Design review of a minibinder against an Eggerthellaceae amino acid-binding protein

The starting design is a 63-residue minibinder that lays two helices against an amino acid-binding protein from Eggerthellaceae, or possibly one domain of it. All structures and binding outcomes here come from computation, not measurement.

Target sequence: MIDQLTVFLGNTEGRLTALCKALGDAGIQMHALALADTTDYGLVRIICDNPAKAMASLGEEGFAASLAKVVAVEVPNVPGGLAQVFGVFDGTELNIEYCYCFADARRSAIVALKTGEEAMELLTKAGFTVLHPNDLYAA

Starting binder sequence: GRERELRKVIHILRDLMDVDLINPSDHERNTIKIVLKQMGFTDLDEAQEELLALNAEIEAAAQ

The two are predicted to dock like this:
């Protein structure tokens, strides 16, 4: 599974810019950023090249951040490719809490899935490419 | 009221930390205080204890 950085932004304007600047100043390359916003607060979900360093740096800057585990899988580059990926879970009891798409340096479409680790084996057996830390993190 | 605001913070923390808040670590306790402060609470130690007590009531009622 991949570490997702989750950051609480509250309702204060300019915090997203400050977050991106803090990560840039720490030398962190972002692969994905997804904003989950409500009336009362915002959360930002980030896939990056060094989640541990990002956590340490954001903690020093006073951000409320945590790491969550997600499954990252390549999406077939055809119409209906996402439907093929999600179809793997038909008839299972796996719950996908949320998901978001991004492109990596290889220009592949990737979906991040907040779900149980059992999804990795199901996706692999179905012939999909599941990403691991070596695929996304800096050496 | 105060309870309504604490319920909002519980929801945020469940989304943020992927934990159920029963026995938070020292790091998790610090994160709770940061969120409480940003949500406008003062006297953060008292608010944190109220939040954890309220969470325990919510989880007990869910079962």
């Amino acid at each position: 599974m991949i570490d997702q950085l989750t950051v609480f932004l509250g309702n204060t304007e300019g915090r997203l810019t400050a977050l991106c600047k803090a990560l840039g100043d720490a030398g962190i390359q972002m692969h994905a950023l997804a904003l989950a916003d409500t009336t009362d607060y915002g959360l930002v979900r980030i896939i990056c090249d060094n989640p541990a360093k990002a956590m340490a740096s954001l903690g020093e800057e006073g951000f409320a951040a945590s790491l969550a585990k997600v499954v990252a899988v390549e999406v077939p580059n055809v119409p209906g490719g996402l439907a093929q990926v999600f179809g793997v879970f038909d008839g299972t009891e796996l719950n996908i809490e949320y998901c978001y798409c991004f492109a990596d340096a290889r220009r592949s479409a990737i979906v991040a899935l907040k779900t149980g680790e059992e999804a990795m084996e199901l996706l692999t057996k179905a012939g999909f490419t599941v990403l691991h830390p070596n695929d996304l993190y800096a050496a | 009221g105060r309870e309504r605001e604490l319920r909002k913070v519980i929801h945020i923390l469940r989304d943020l930390m992927d934990v159920d808040l029963i026995n938070p670590s020292d790091h998790e306790r610090n994160t709770i205080k940061i969120v409480l402060k940003q949500m406008g609470f003062t006297d953060l130690d008292e608010a944190q204890e109220e939040l954890l007590a309220l969470n325990a009531e919510i989880e007990a009622a869910a079962q």

On the binder's first helix, Lys8 forms a salt bridge with target Asp40, Ile12 rests on Phe8 and Tyr41, Asp15 hydrogen-bonds to Tyr41, and Leu16 lies against Thr6, Val7, Phe8, Leu43 and Ala64. In the following loop, Asp18 pairs with target Lys114. The second helix sets Ile34 on target Ala64, and Val35, Gln38 and Met39 around target Phe8. Replacements are always in the binder, and each variant is built on the best design so far and compared with it.

Val35Trp enlarges a second-helix residue that touches target Phe8. Predicted binding is reduced, and Val35 stays. The variant has no reliable pose, perhaps because an indole cannot fit where the compact valine meets the target's ring.

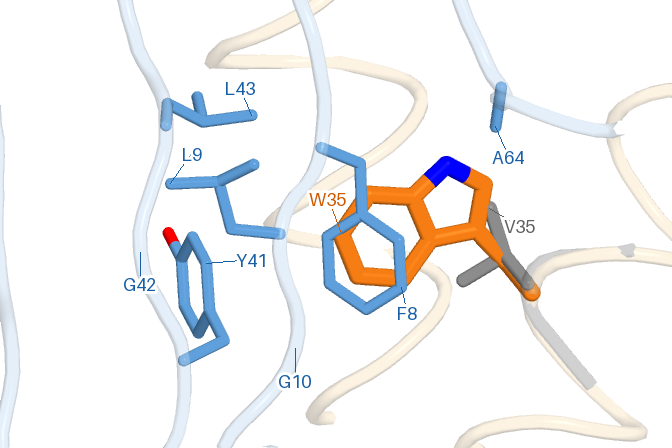
Val35Trp overlaid on the earlier pose near target Phe8, Tyr41 and Ala64, with the old side chain gray, the new one orange and target residues blue. These views use one predicted model apiece and draw its polar contacts as dashes; a bond that most other predictions lack is treated as absent in the text.

Lys8Glu + His27Phe reverses the charge facing target Asp40 and changes a second-helix histidine that only grazes Met55 and Ala65. The modelled association improves greatly, and both replacements are carried forward. Phe27 lies against Met55, Ala56 and Gly59 on a target helix. Binder Met17 gains contact with Thr6, Phe8 and Ala65, while Leu16 leaves Thr6 and Val7 and Asp15 loses its hydrogen bond. Since Glu8 puts like charges together, the new nonpolar packing is the likelier source of the gain, though neither replacement is tested alone.

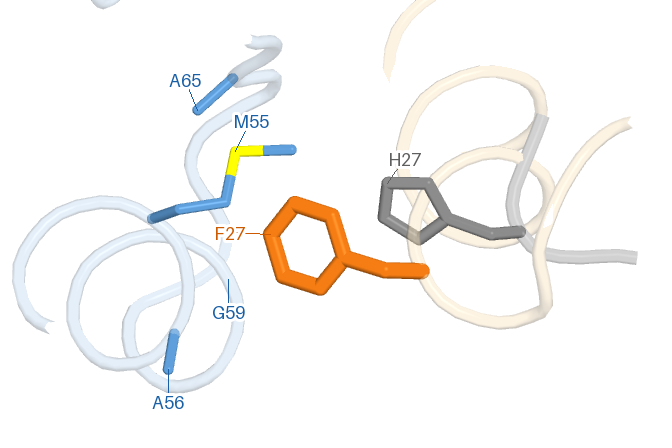
His27Phe beside target Met55, Ala56, Gly59 and Ala65.

Glu8Lys + Phe27Glu + Asn30Asp changes the acid near target Asp40, the ring on the Met55 helix, and an asparagine that skims Gly59. Carrying these, the binder is predicted to bind worse, and they are dropped. The Asp40 salt bridge returns, but Glu27 hardly reaches Met55, Asp30 has no lasting contact, and binder Ile34 leaves Gly62. The restored charge pair apparently cannot make up for putting acids beside a largely nonpolar patch.

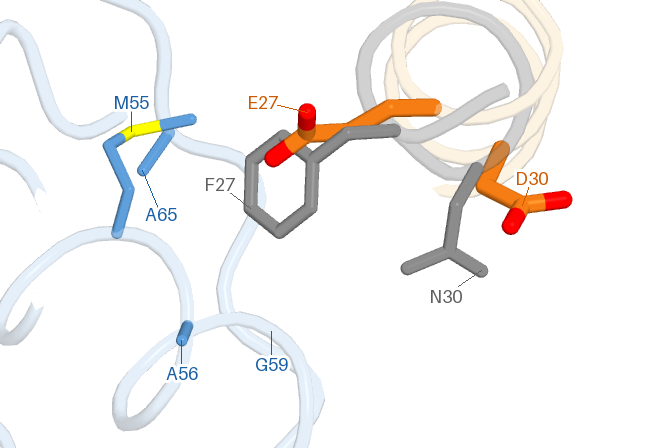
Phe27Glu and Asn30Asp near target Met55, Ala56 and Gly59.

Met17Asn + Thr31Val + Met39Gly alters both helices. Met17 lies across target Thr6, Phe8, Ala65 and Ser66, with a backbone hydrogen bond to Ser66. Thr31 touches Ala64 and hydrogen-bonds to the Ala65 backbone, and Met39 brushes Phe8. The computed grip is far worse, and the variant is set aside. No convincing pose emerges. A short, polar asparagine could forfeit the methionine's packing, and glycine could loosen the helix, but these effects cannot be separated.

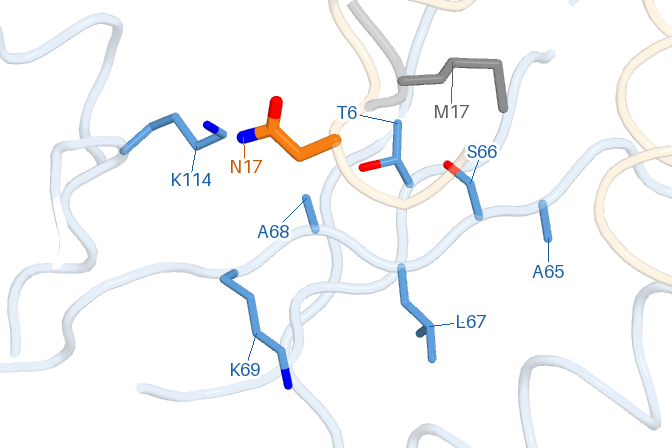
Met17Asn overlaid on the earlier pose near target Thr6, Ala65 and Ser66.

Ile12Met swaps the branched side chain resting on target Phe8 and Tyr41 for a longer, flexible one. The predicted interface is far worse, with no dependable pose, so Ile12 stays. Both residues are hydrophobic, which suggests that these two rings require a particular shape as well as a nonpolar partner.

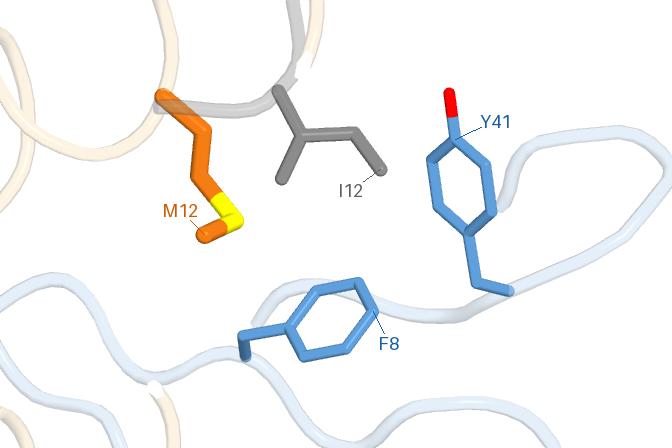
Ile12Met overlaid on the earlier pose beside target Phe8 and Tyr41.

Met17Tyr + Phe27Trp + Ile34Ala enlarges the residues on the target's Thr6 and Met55 patches and trims the isoleucine covering Gly62, Phe63 and Ala64. Predicted binding falls sharply, and none is kept. The model cannot place the binder with confidence. Crowding from the larger rings and a gap at position 34 are both plausible causes.

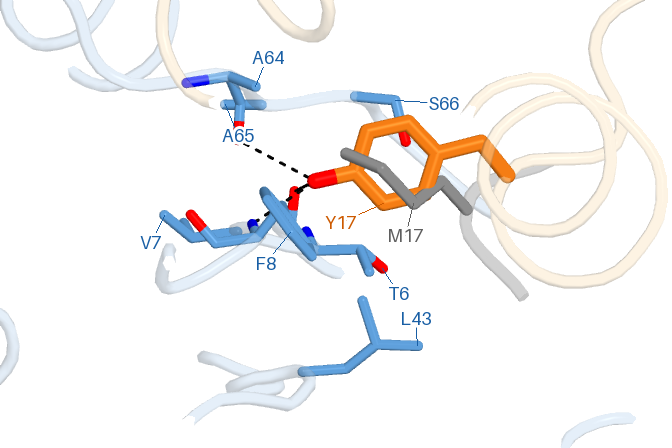
Met17Tyr near target Thr6, Phe8, Ala65 and Ser66.

Met17Tyr alone changes just the methionine spanning target Thr6, Phe8, Ala65 and Ser66. The modelled association deteriorates severely, again without a reliable pose, and Met17 stays. This replacement is thus damaging by itself, so the previous variant says little about Trp27 or Ala34. A rigid ring probably cannot follow the strand surface as methionine does.

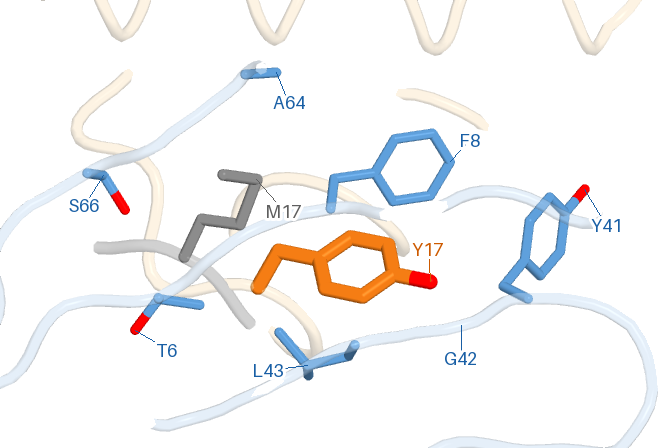
Met17Tyr on its own near target Thr6, Phe8, Leu43 and Ser66.

Glu8Arg + Ile12Ser + Gln38Glu changes the acid facing target Asp40, the isoleucine on Phe8 and Tyr41, and a glutamine on Phe8. The binder is expected to bind far worse, and the set is discarded. It finds no settled pose. Serine is a reasonable suspect, being too small and polar to cover the rings, although the new charge at position 38 may also contribute.

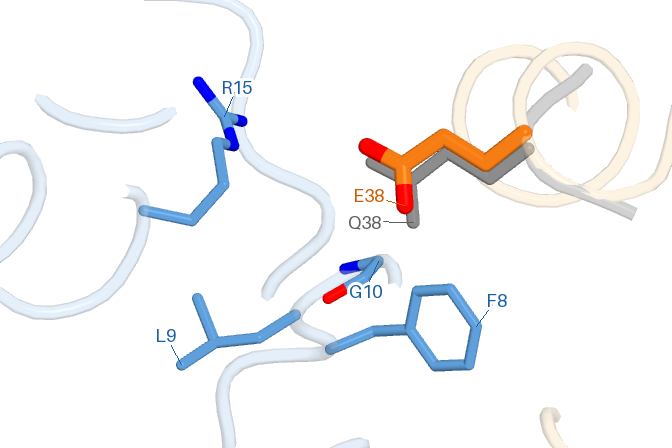
Gln38Glu near target Phe8, Leu9, Gly10 and Arg15.

Leu16Glu puts an acid in place of a first-helix leucine that now touches target Tyr41 and Leu43. The binder grips better in the prediction, and Glu16 is carried forward. It keeps the Leu43 contact, and binder Gln38 gains a hydrogen bond to the Gly10 backbone. The contacts explain this only partly. Glutamate may pack with its carbon stem while its tip suits polar surroundings, which include target Arg45.

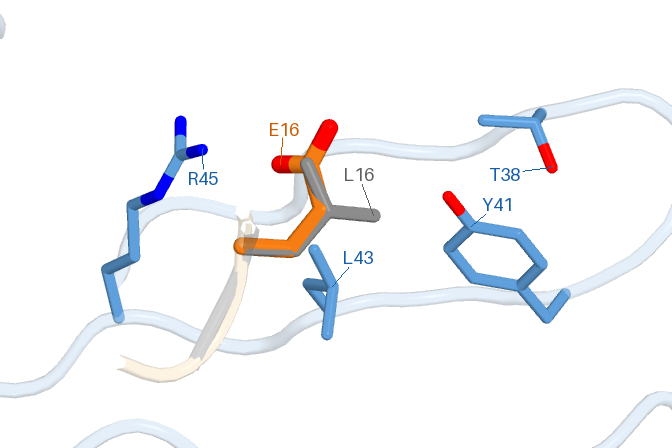
Leu16Glu among target Thr38, Tyr41, Leu43 and Arg45.

Glu8Arg + Ile22Arg + Thr31Val changes the acid near target Asp40, a loop residue with no regular target contact, and the threonine that touches Ala64 and bonds to the Ala65 backbone. The computed interface is better, and all three are carried forward. Arg8 packs against Asp40 and forms a salt bridge, while Arg22 stays clear of the target. Val31 gives up the hydrogen bond but keeps Ala64, which binder Met17 now also reaches. Turning repulsion into attraction is an appealing explanation, but the credit belongs to the set.

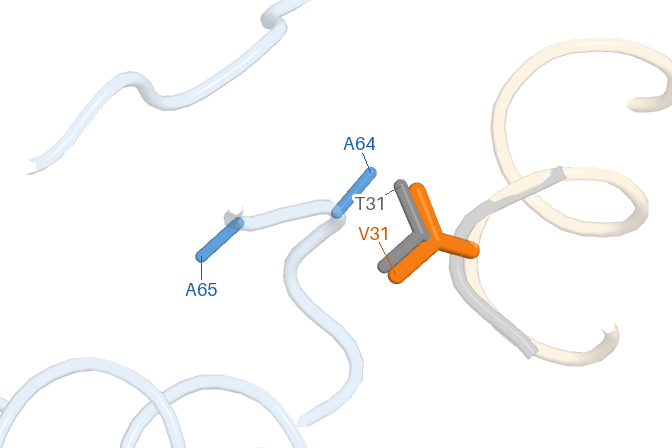
Thr31Val beside target Ala64 and Ala65.

Glu16Thr + Phe27Leu shortens two side chains. In the best design so far, Glu16 hydrogen-bonds to target Tyr41 and lies against Tyr41 and Leu43, while Phe27 covers Met55 and Gly59. Predicted binding is greatly reduced, and neither is kept. Thr16 retains only Leu43, Leu27 scarcely meets Met55, and binder Arg8 no longer packs against Asp40. Both new residues seem to lack the necessary reach.

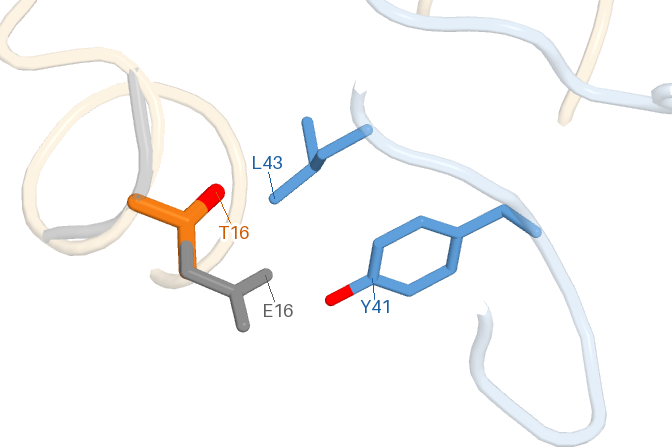
Glu16Thr beside target Tyr41 and Leu43.

Glu16Val + Asn30Gln replaces the same glutamate on target Tyr41 and Leu43 and lengthens the asparagine skimming Gly59. The modelled association is much poorer, and the pair is dropped. Gln30 gains a hydrogen bond to the Gly59 backbone, but Val16 touches only Leu43, and binder Arg8 again loses its packing on Asp40. Losing Tyr41 probably outweighs the added bond, and valine is also less suited to a helix than glutamate.

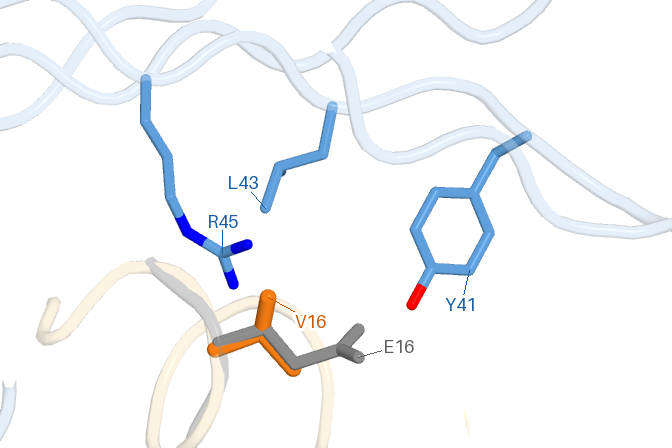
Glu16Val near target Tyr41, Leu43 and Arg45.

Ile12Asp introduces a charge where isoleucine meets target Phe8 and Tyr41. The binder is predicted to bind far worse and has no credible pose, so Ile12 remains. Aspartate presumably covers the rings poorly and is costly to shield from water. As with methionine, the isoleucine's shape is lost too.

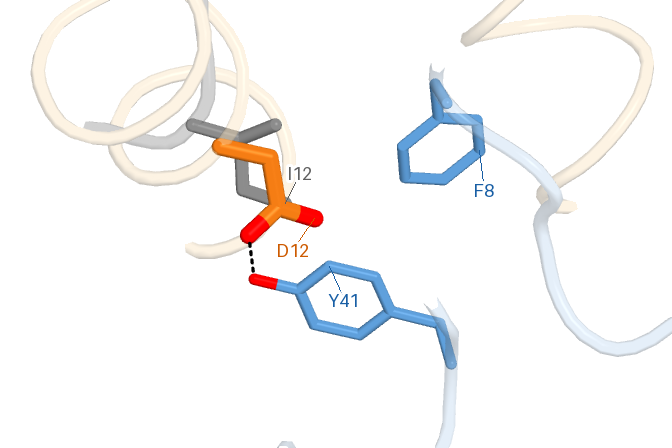
Ile12Asp beside target Phe8 and Tyr41.

Asp15Asn + Val35Ile + Gln38Met changes an acid just within reach of target Glu97, the valine on Phe8, and the glutamine that touches Phe8 and Gly10 and bonds to the Gly10 backbone. The computed grip is worse, and the variant is not kept. Asn15 has no stable contact, Ile35 adds Ala64, and Met38 touches Phe8 and Leu9 but loses the hydrogen bond. Elsewhere, binder Glu16 gains a salt bridge to Arg45, while Arg8 stops packing on Asp40 and Met17 leaves Ala64. The added contacts apparently do not repay these losses.

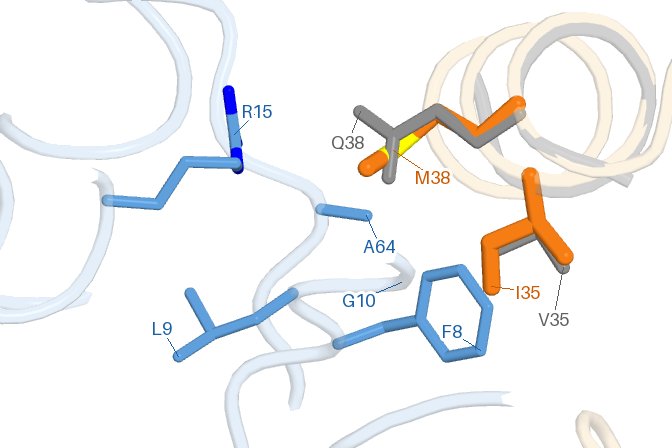
Gln38Met and Val35Ile near target Phe8, Leu9, Gly10 and Ala64.

Ile12Gln + Met17Gln places amides at the isoleucine on target Phe8 and Tyr41 and the methionine on Thr6, Phe8, Ala64 and Ala65. The predicted interface is far worse, with no trustworthy pose, and both are rejected. Glutamine approaches methionine in length, but its polar end likely suits neither site. Either replacement could account for the result.

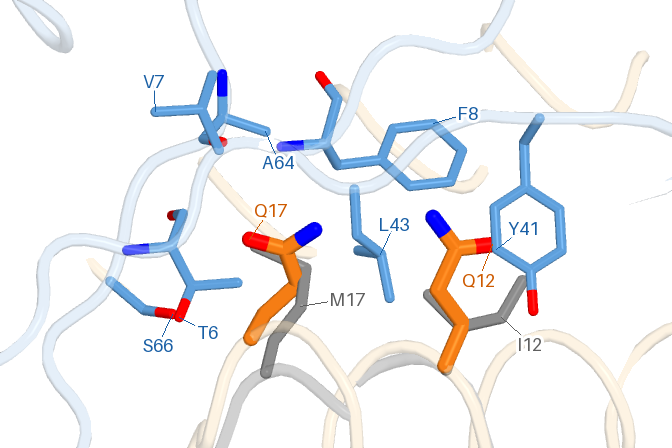
Met17Gln and Ile12Gln overlaid on the earlier pose near target Thr6, Phe8, Tyr41 and Ala64.

Glu16Thr + Phe27Tyr shortens the glutamate on target Tyr41 and Leu43 and adds a hydroxyl to the ring on Met55 and Gly59. Predicted binding is reduced, and the best design so far stands. Thr16 again loses Tyr41, while Tyr27 keeps the ring's contacts and hydrogen-bonds to the backbones of Met55 and Ala65. The drop is milder than when Thr16 accompanies Leu27, suggesting that an aromatic ring serves position 27 better than leucine. Whether tyrosine matches phenylalanine remains open.

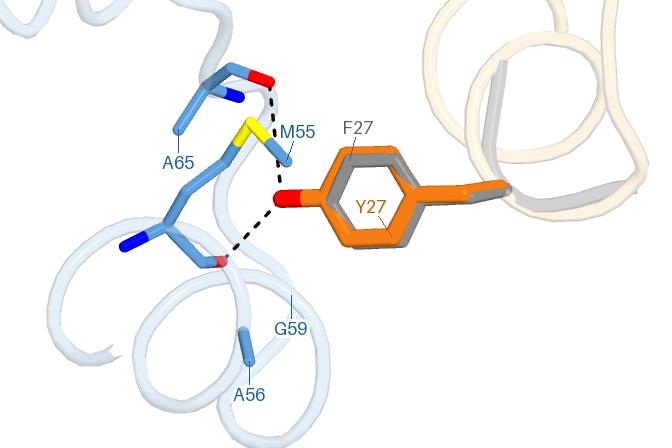
Phe27Tyr beside target Met55, Ala56, Gly59 and Ala65.

Met17Leu + Phe27His changes the methionine on target Thr6, Phe8, Ala64 and Ala65 and the ring on Met55 and Gly59. The modelled association weakens greatly, and the pair is discarded. Leu17 keeps Thr6, Phe8 and the backbone bond to Ser66 but misses both alanines. His27 touches Met55 and bonds to the Ala65 backbone but leaves Gly59. Binder Glu16 gains the Arg45 salt bridge, while Arg8 and Asp18 lose their packing on Asp40 and Ala68. Thinner nonpolar coverage at both replaced positions is a likely cause.

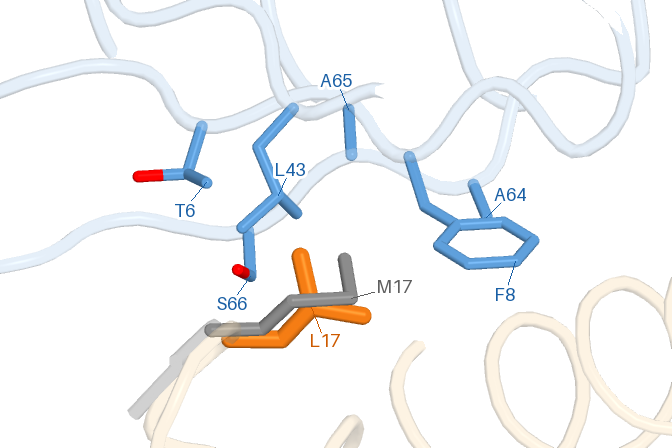
Met17Leu near target Thr6, Phe8, Ala64 and Ala65.

The best design overall differs from the start by Lys8Arg + Leu16Glu + Ile22Arg + His27Phe + Thr31Val. It is predicted to bind far better than the starting design, with a confidently modelled interface.

Final binder sequence: GRERELRRVIHILRDEMDVDLRNPSDFERNVIKIVLKQMGFTDLDEAQEELLALNAEIEAAAQ

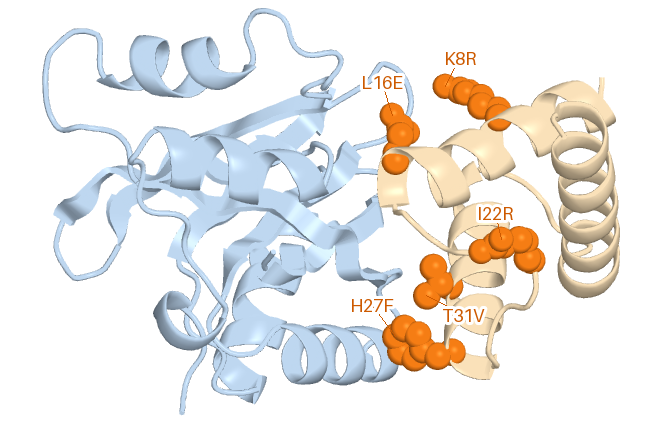
The final complex, with the target pale blue, the binder pale orange and the side chains that differ from the start as orange spheres.

The predictions favor closely fitted nonpolar packing around target Phe8. Binder Ile12 covers Phe8 and Tyr41, and flexible Met17 stretches from Thr6 and Phe8 to Ala64 and Ala65 while its backbone bonds to Ser66. Every variant that changes either one is far worse in the models. Val35 and Met39 complete the packing on Phe8, and Val31 and Ile34 cover Ala64. At position 27, the models favor a ring such as phenylalanine against Met55 and Gly59.

Around that core, they favor long polar side chains: Arg8 paired with target Asp40, Glu16 reaching Tyr41 over Leu43, and Gln38 bonded to the Gly10 backbone, with Asp18 retaining its salt bridge to Lys114. Several of these preferences rest on combined replacements or contacts alone. The predictions argue against bulky rings at 17 and 35, polar residues at 12 and 17, short branched residues at 16, and leucine or an acid at 27. An extra hydrogen bond or salt bridge elsewhere does not rescue the variants that give up this packing.